# Nanobody substitutions against a peptidyl-prolyl cis-trans isomerase

The target is a peptidyl-prolyl cis-trans isomerase: MTELIIEDINLGTGDEAKAGQEVTVHYTGWLLDGGQKFDSSKDRNQSFSFPLGAGHVIKGWDQGVQGMKVGGVRKLTIPANLGYGARGAGGVIPPNATLVFEVELLAVN

The starting nanobody, numbered sequentially rather than by an antibody scheme: QLQLVESGGGLVQAGGSMRLSCAASRNDGIVEMGWHRQAPGKQRELVAKINSLGTDYADSVKGRFTISRDNTKNTVYLQMNSLKVEDTAVYYCAADPLVMSQTYWGQGTQVTVSS

A model of the two together, with the target as the first chain:
């Protein structure tokens, strides 16, 4: 798998997320292989904010969050080349892992 | 933004002990935390790191330094025992949040070991 897969679970009705804006999300991530959850901002009860399109997050997020509207939820299936690649991440993400995220857009600033 | 604040540095005599602390301002899914150091005129080097797989240490500090982490406080600690003059350096906290594509660094704290 080499392509980002974007599936809108719920369409939002609010402001649209565009590159150059700061966005605030909740997310949950799983490994595609085996379905193991590896992280969730909801488990920490703490939303996550980042500058969209700025390379501050994995490429699959910078690409996949653009165009979401506030209130929306997207499922992103992210191949390794748009995620953590062959290196993985600190024992949490194995090498060459395909990731599945559900991302809820909470705000655009 | 995620910010790292180190504390605990200072002056200590050789053979002594010192404990460094580093608190992260937010829990942004931090998968790895660690300590690096930079002595005058030298490159920054890894001292210790901790993640879900365990701990890792530079050879020069094995058996003397212990890294630990309190995930409920987003805080990493470095216990430094049997300190040597060559441990003198600025010590930097590092954190790697899961979804971020870069390592975050603290401002550094000076550790000076006198003979």
């Amino acid at each position: 798998m080499t392509e980002l897969i974007i599936e809108d679970i719920n369409l939002g009705t609010g402001d649209e997320a565009k590159a150059g804006q700061e966005v605030t999300v909740h997310y949950t991530g799983w490994l595609l292989d085996g379905g193991q959850k590896f992280d969730s901002s909801k488990d920490r009860n703490q939303s996550f904010s980042f500058p969209l399109g700025a390379g501050h997050v994995i490429k699959g997020w910078d690409q996949g969050v653009q165009g979401m509207k506030v209130g929306g939820v997207r499922k992103l299936t992210i191949p390794a080349n748009l995620g953590y690649g062959a290196r993985g991440a600190g024992g949490v993400i194995p090498p060459n892992a395909t990731l599945v995220f559900e991302v809820e857009l909470l705000a655009v600033n | 933004q995620l910010q790292l604040v180190e504390s605990g540095g200072g002056l200590v005599q050789a053979g002594g002990s010192m404990r460094l602390s580093c608190a992260a301002s937010r829990n942004d899914g931090i998968v790895e935390m660690g300590w690096h150091r930079q002595a005058p005129g030298k490159q920054r080097e890894l001292v210790a790191k901790i993640n879900s797989l365990g701990t890792d240490y530079a050879d020069s500090v094995k058996g003397r330094f212990t890294i630990s982490r309190d995930n409920t406080k987003n805080t990493v600690y470095l216990q430094m025992n049997s300190l040597k003059v060559e441990d003198t350096a600025v010590y930097y906290c590092a954190a790697d949040p899961l979804v971020m594509s870069q390592t975050y660094w603290g401002q550094g704290t000076q550790v000076t070991v006198s003979s």

All structures and binding effects here are computed predictions, not measurements.

## CDR3 and CDR1

Trial 1 makes L98R and V99Y in the binder's CDR3. In silico, affinity declines relative to the starting design, which remains the template (the best design so far). Binder Leu98 normally lies against target Phe38, Asp39, Tyr84 and Ile93, and Val99 against target Tyr27, Phe48, Trp61 and Phe101. The variant cannot be placed reliably, but charge and bulk plausibly suit this largely aromatic pocket poorly.

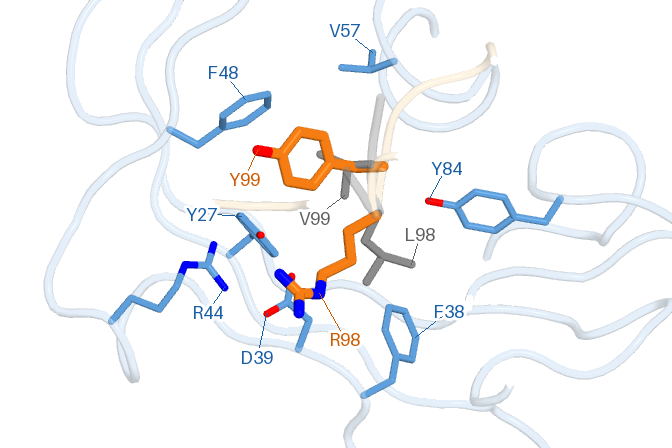
L98R and V99Y near target Phe38, Phe48 and Tyr84, with old side chains gray, new ones orange and target residues blue. Only one of the repeated predictions is pictured each time, with dashes for its possible hydrogen bonds; the text goes by what most predictions agree on, which may be fewer bonds.

Consider trial 2, G29I in CDR1 with S101R in CDR3. Predicted affinity is greatly raised, and this becomes the template. Binder Ile29 rests on target Asp39, which glycine hardly reached. Arg101 loses serine's hydrogen bond to target Gly55, keeps the backbone bond to His56, and extends its packing from Val57 to His56 and Ile58. Nearby, binder Gln102 gains a hydrogen bond to target His56, while binder Asn27 and Asp28 shed contacts. Fuller packing at either substituted position could explain the gain.

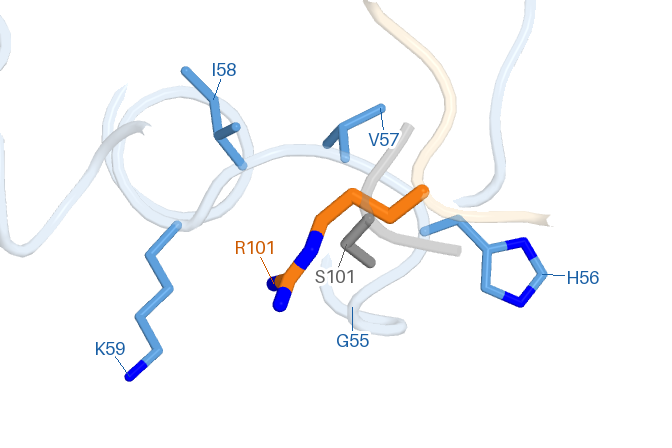
S101R beside target Gly55, His56, Val57 and Ile58.

Trial 3 puts D28P and I29N on the binder; modelled affinity decreases sharply. Pro28 trades aspartate's salt bridge with target Arg44 for contact with Phe48, while Asn29 still meets target Asp39. Binder Leu98 and Val99 also shift their contacts, suggesting that the disturbance spreads beyond CDR1.

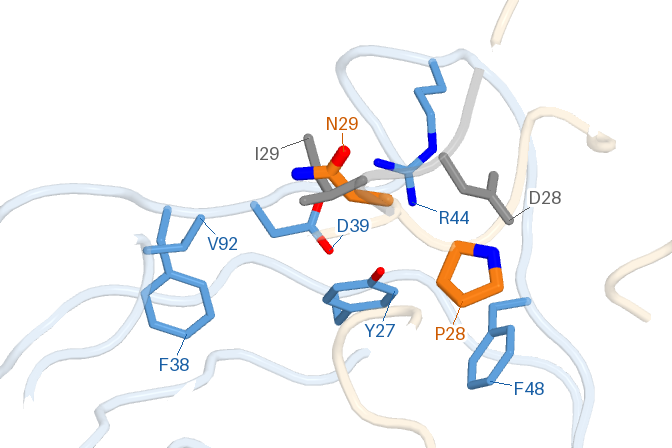
D28P and I29N with target Asp39, Arg44 and Phe48.

For trial 4, L98E with R101S, the computed call is much worse. No dependable bound structure emerges. Glutamate would bring a negative charge to where leucine touches target Asp39 and several hydrophobic groups, and serine probably surrenders some of arginine's packing.

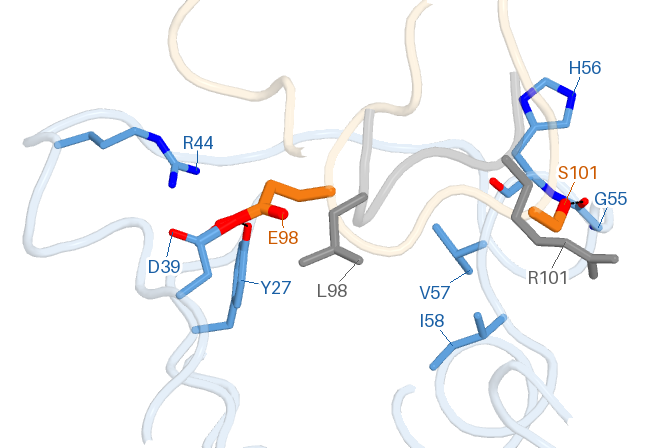
L98E and R101S with target Asp39, His56 and Ile58.

## Around target Gly90, Gln46 and His56

Trial 5 combines V31W and R101W, and prediction places it far below the template. Binder Val31 sits against target Ala89 and Gly90, and Arg101 along the target's His56 loop. Tryptophan may be too large for either spot, though the variant's placement is too uncertain to tell.

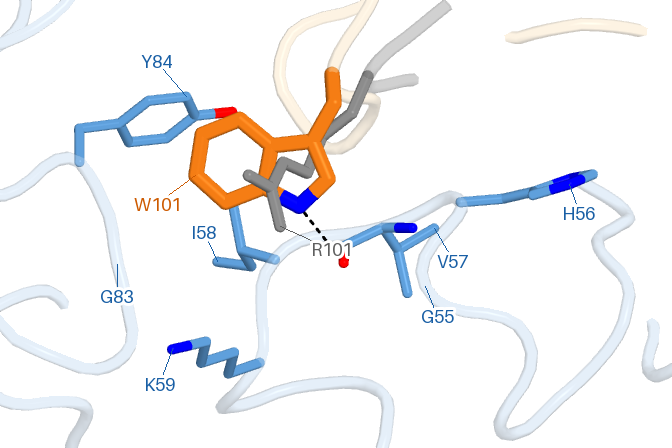
R101W near target His56, Ile58 and Tyr84.

With R26N and N51Q in trial 6, affinity is expected to sink below the template's. Binder position 26 touches target Gln46 either way. In CDR2, Asn51 lies against target Gly90, whereas the longer glutamine only grazes Gly90 and Gly91. That looser fit may contribute.

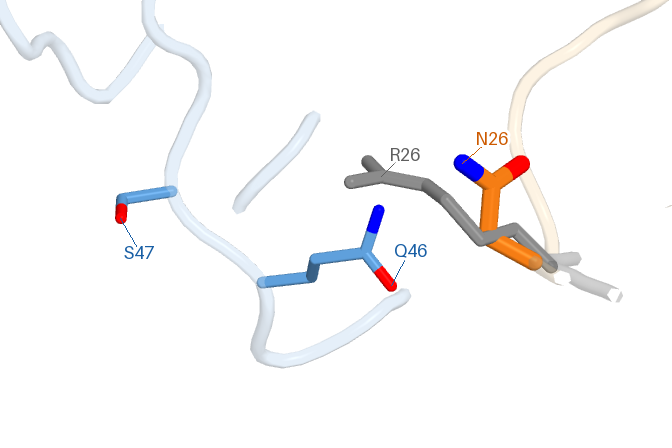
R26N beside target Gln46 and Ser47.

Trial 7 makes D28T and R101V. In silico, affinity is on par with the template, which is kept. Binder Val101 preserves arginine's backbone bond and packing along target His56 to Ile58, so a positive charge seems unnecessary there. Thr28 loses the salt bridge to target Arg44; either that bridge matters little or valine compensates.

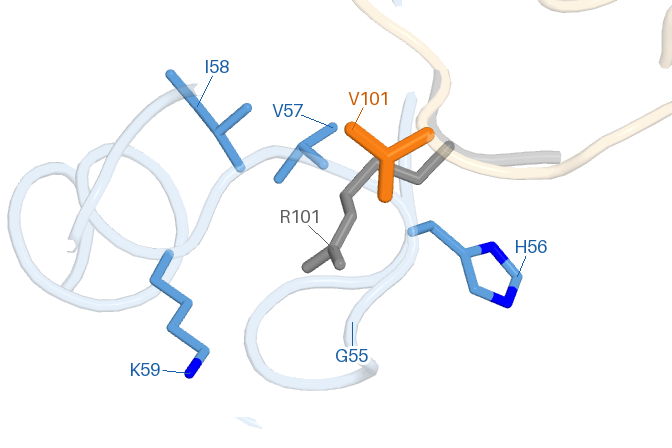
R101V against target His56, Val57 and Ile58.

Consider M100E with Q102R, trial 8. Predicted affinity is raised, and both substitutions enter the template. Binder Glu100 keeps methionine's contact with target Phe48 but leaves His56. Arg102 still leans on that histidine, without glutamine's hydrogen bond. Binder Arg26 gains a hydrogen bond to the target's Ser47 backbone, but contacts at the substituted positions do not explain the improvement.

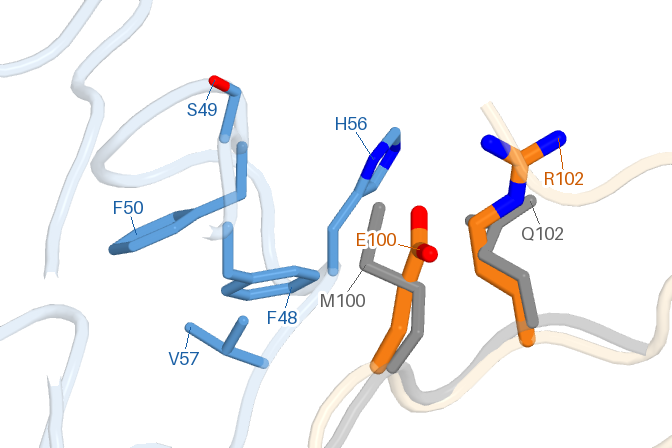
M100E and Q102R near target Phe48 and His56.

## The aromatic pocket and its rim

Trial 9 puts I29R and L98I on the binder; computed affinity decreases. Arg29 keeps the contact with target Asp39, reaches Val92 and hydrogen-bonds to the Phe38 backbone, but binder Asp28 loses its salt bridge. Ile98 retains the backbone bond to target Tyr84 yet no longer packs against it, perhaps because isoleucine branches closer to the backbone than leucine does.

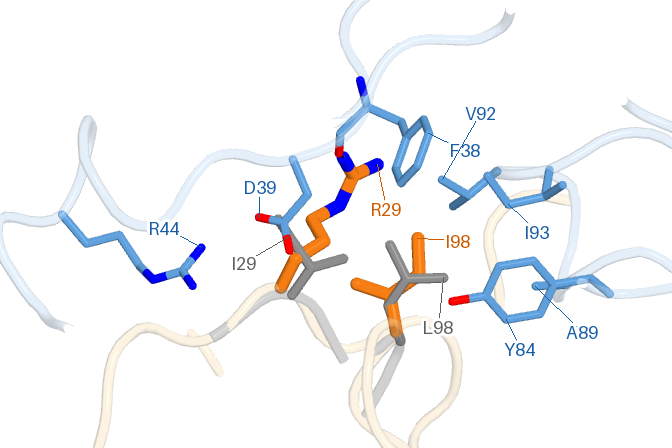
I29R and L98I with target Phe38, Asp39, Tyr84 and Val92.

For trial 10, L98I with V99Y, the predicted call is much worse. Binder Val99 nestles among target Tyr27, Phe48 and Trp61, and the variant has no trustworthy placement. Since L98I also appears in the milder trial 9, crowding by tyrosine is a reasonable suspect.

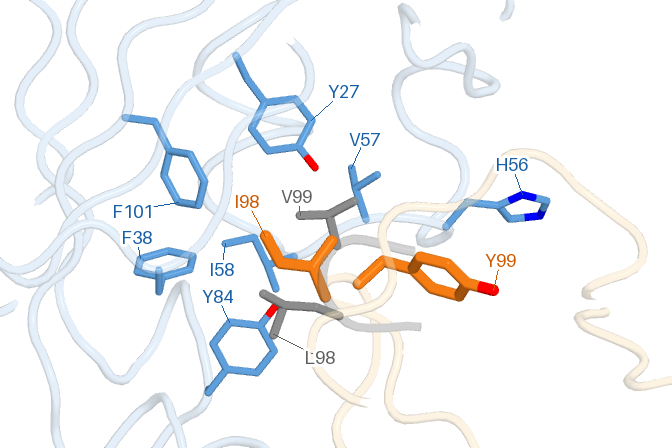
L98I and V99Y among target Tyr27, Phe38, Tyr84 and Phe101.

Trial 11 pairs I29G with V99I, and modelling puts it far below the template. Binder Ile99 adds target Val57 and Phe101 to valine's contacts, but Gly29 nearly loses touch with target Asp39. Binder Arg26 also leaves target Gln46 and Ser47 and sits near the like-charged Arg44. Extra pocket contact apparently cannot make up for a poorly seated CDR1.

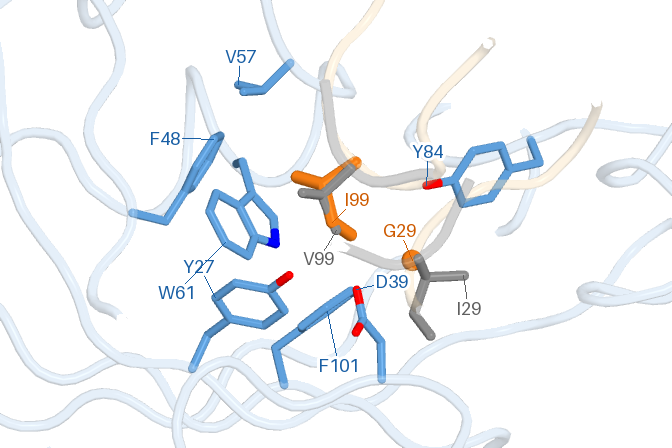
I29G and V99I with target Asp39, Val57 and Phe101.

With D28P and L98I in trial 12, expected affinity sinks far below the template's. The binder loses the salt bridge to target Arg44, the packing against Tyr84, and its Arg26 contacts with target Gln46 and Ser47. Threonine at position 28 came without a net penalty in trial 7, so proline's backbone constraint may matter more than the missing charge.

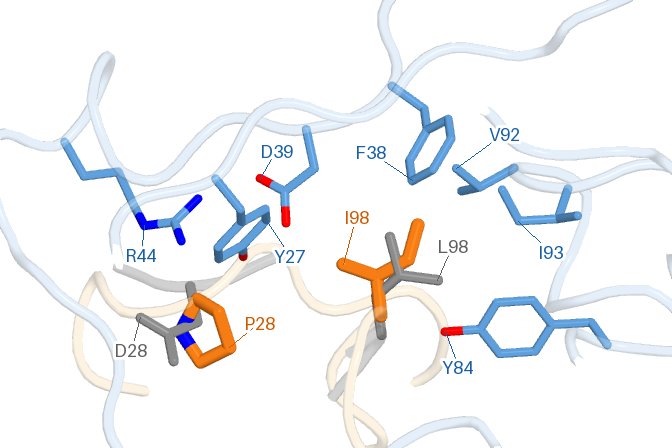
D28P and L98I with target Phe38, Arg44 and Tyr84.

Trial 13 makes V31Y and V99S. In silico, affinity declines steeply, and the bound arrangement is uncertain. Tyrosine may crowd target Ala89 and Gly90, where binder Val31 fits, while Ser99 would put a small polar group among the target's aromatic rings.

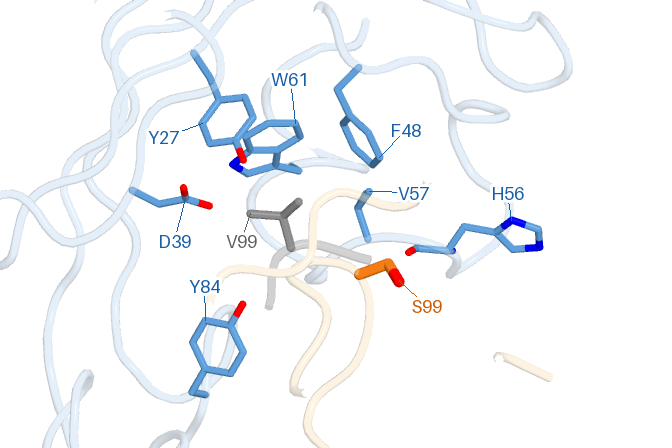
V99S among target Tyr27, Phe48 and Trp61.

Consider trial 14, D28P with V99L. Modelled affinity is lowered. Binder Leu99 keeps valine's aromatic partners and adds target Phe101, but neighboring Leu98 loses target Asp39, and Pro28 again gives up the salt bridge. The drop is smaller than in trial 12, suggesting that, alongside Pro28, V99L costs less than L98I.

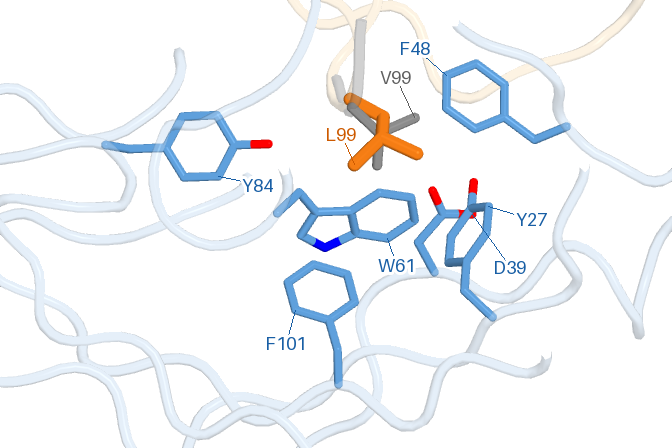
V99L among target Tyr27, Phe48, Trp61 and Phe101.

Trial 15 puts I29N and V99L on the binder; predicted affinity decreases. Leu99 again reaches target Phe101, and Asn29 stays on target Asp39 while adding a hydrogen bond to the Phe38 backbone. However, binder Arg26 loses its contacts and Asp28 its salt bridge, which may outweigh those additions.

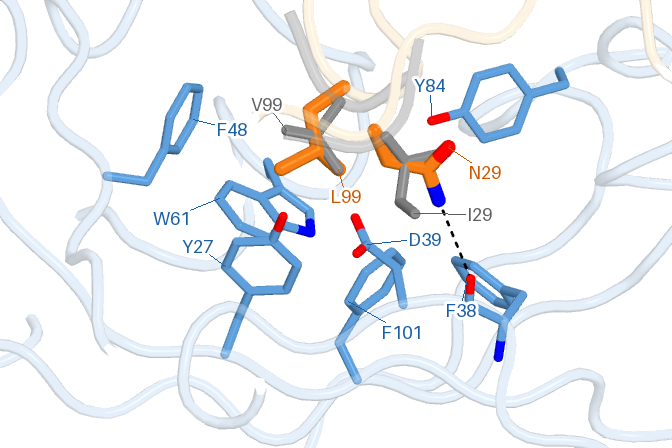
I29N and V99L with target Phe38, Asp39 and Phe101.

## CDR2 and CDR3

For trial 16, S52N with R101L, the computed call is better, and this becomes the template. Where binder Ser52 hydrogen-bonded to the target's Gly90 backbone, Asn52 makes a backbone-to-backbone bond and also rests on target Gly91. Leu101 keeps the hold on target His56 to Ile58, though not the Tyr84 contact that arginine had in the outgoing template. A closer CDR2 fit or a hydrophobic partner for target Val57 and Ile58 could each help.

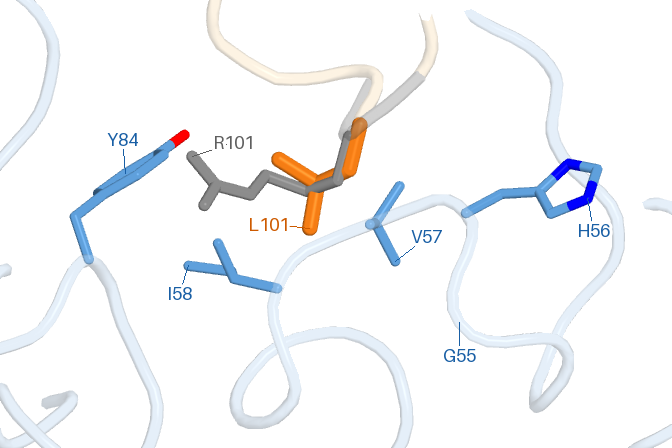
R101L beside target His56, Val57, Ile58 and Tyr84.

Trial 17 combines L98V and V99I, and prediction places it below the template. The binder's shorter Val98 keeps its backbone bond but stops packing against target Tyr84 and Val92. Ile99 adds target Trp61 and Phe101, which apparently does not replace leucine's reach.

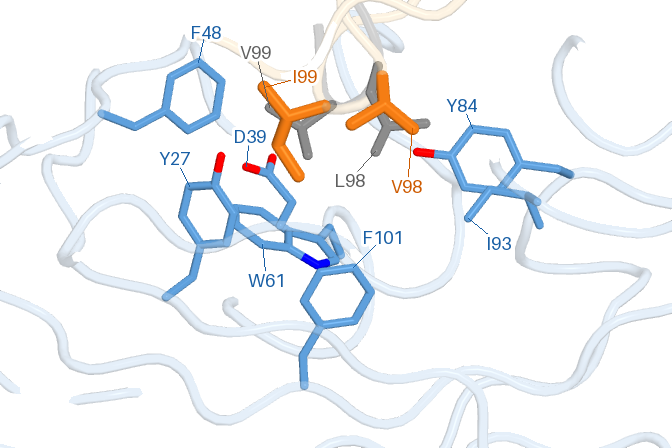
L98V and V99I with target Trp61, Tyr84, Ile93 and Phe101.

With L53H and L101Y in trial 18, affinity is expected to fall far below the template's. Binder His53 keeps leucine's packing on target Gly90 and Gly91 and adds a hydrogen bond to the latter. Tyr101 exchanges packing on target His56 for Tyr84 and bonds to the Gly83 backbone. Meanwhile, binder Val31 and Asn51 lose target Gly90. The rings may unsettle the fit, but the contacts do not clearly account for so large a drop.

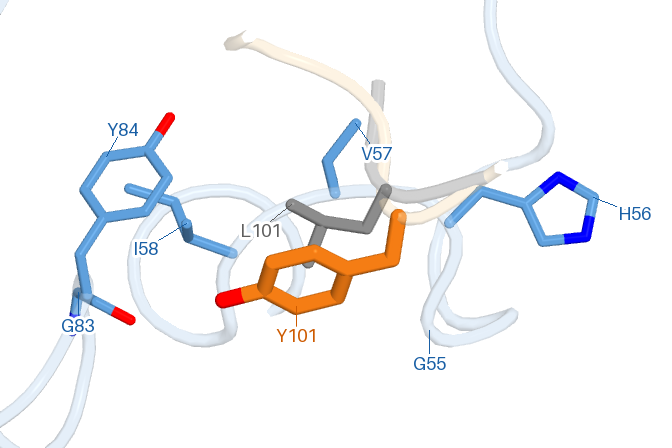
L101Y near target His56, Gly83 and Tyr84.

## The whole interface

The best design overall comes from trial 16. It carries G29I, S52N, M100E, S101L and Q102R relative to the start and is predicted to bind far more strongly.

Its sequence: QLQLVESGGGLVQAGGSMRLSCAASRNDIIVEMGWHRQAPGKQRELVAKINNLGTDYADSVKGRFTISRDNTKNTVYLQMNSLKVEDTAVYYCAADPLVELRTYWGQGTQVTVSS

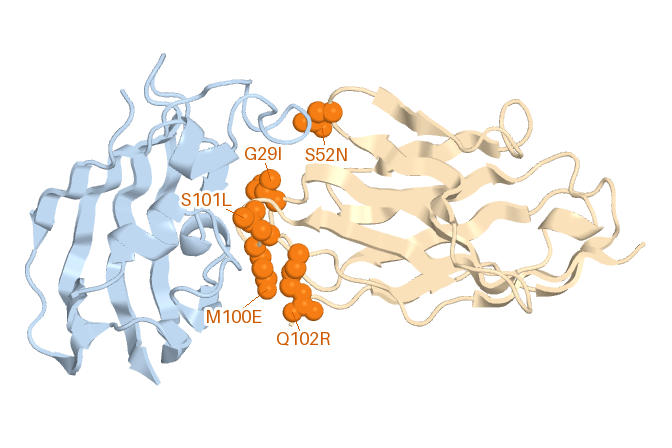
The final complex, with the target pale blue, the binder pale orange and side chains that differ from the start as orange spheres.

Substitutions came in pairs, so preferences at single positions are inferences. At the center, the predictions favor binder Leu98 against target Phe38, Asp39, Tyr84, Val92 and Ile93, and a compact Val99 against target Tyr27 and Phe48. Every variant that changes either ranks lower, even with conservative replacements. Binder position 101 pairs its backbone with target His56 and favors aliphatic packing along that loop, supplied by leucine, valine or arginine's stem. Glu100 and Arg102 are favored together, for unclear reasons.

At the rim, the predictions favor binder Ile29 on target Asp39, and binder Val31, Asn51, Asn52 and Leu53 close around the target's Gly90 loop. Binder Asp28 pairs with target Arg44 but may be replaceable. On the binder, the predictions argue against proline at 28, large rings at 31, 99 or 101, charge at 98, and new hydrogen bonds gained at the expense of existing packing.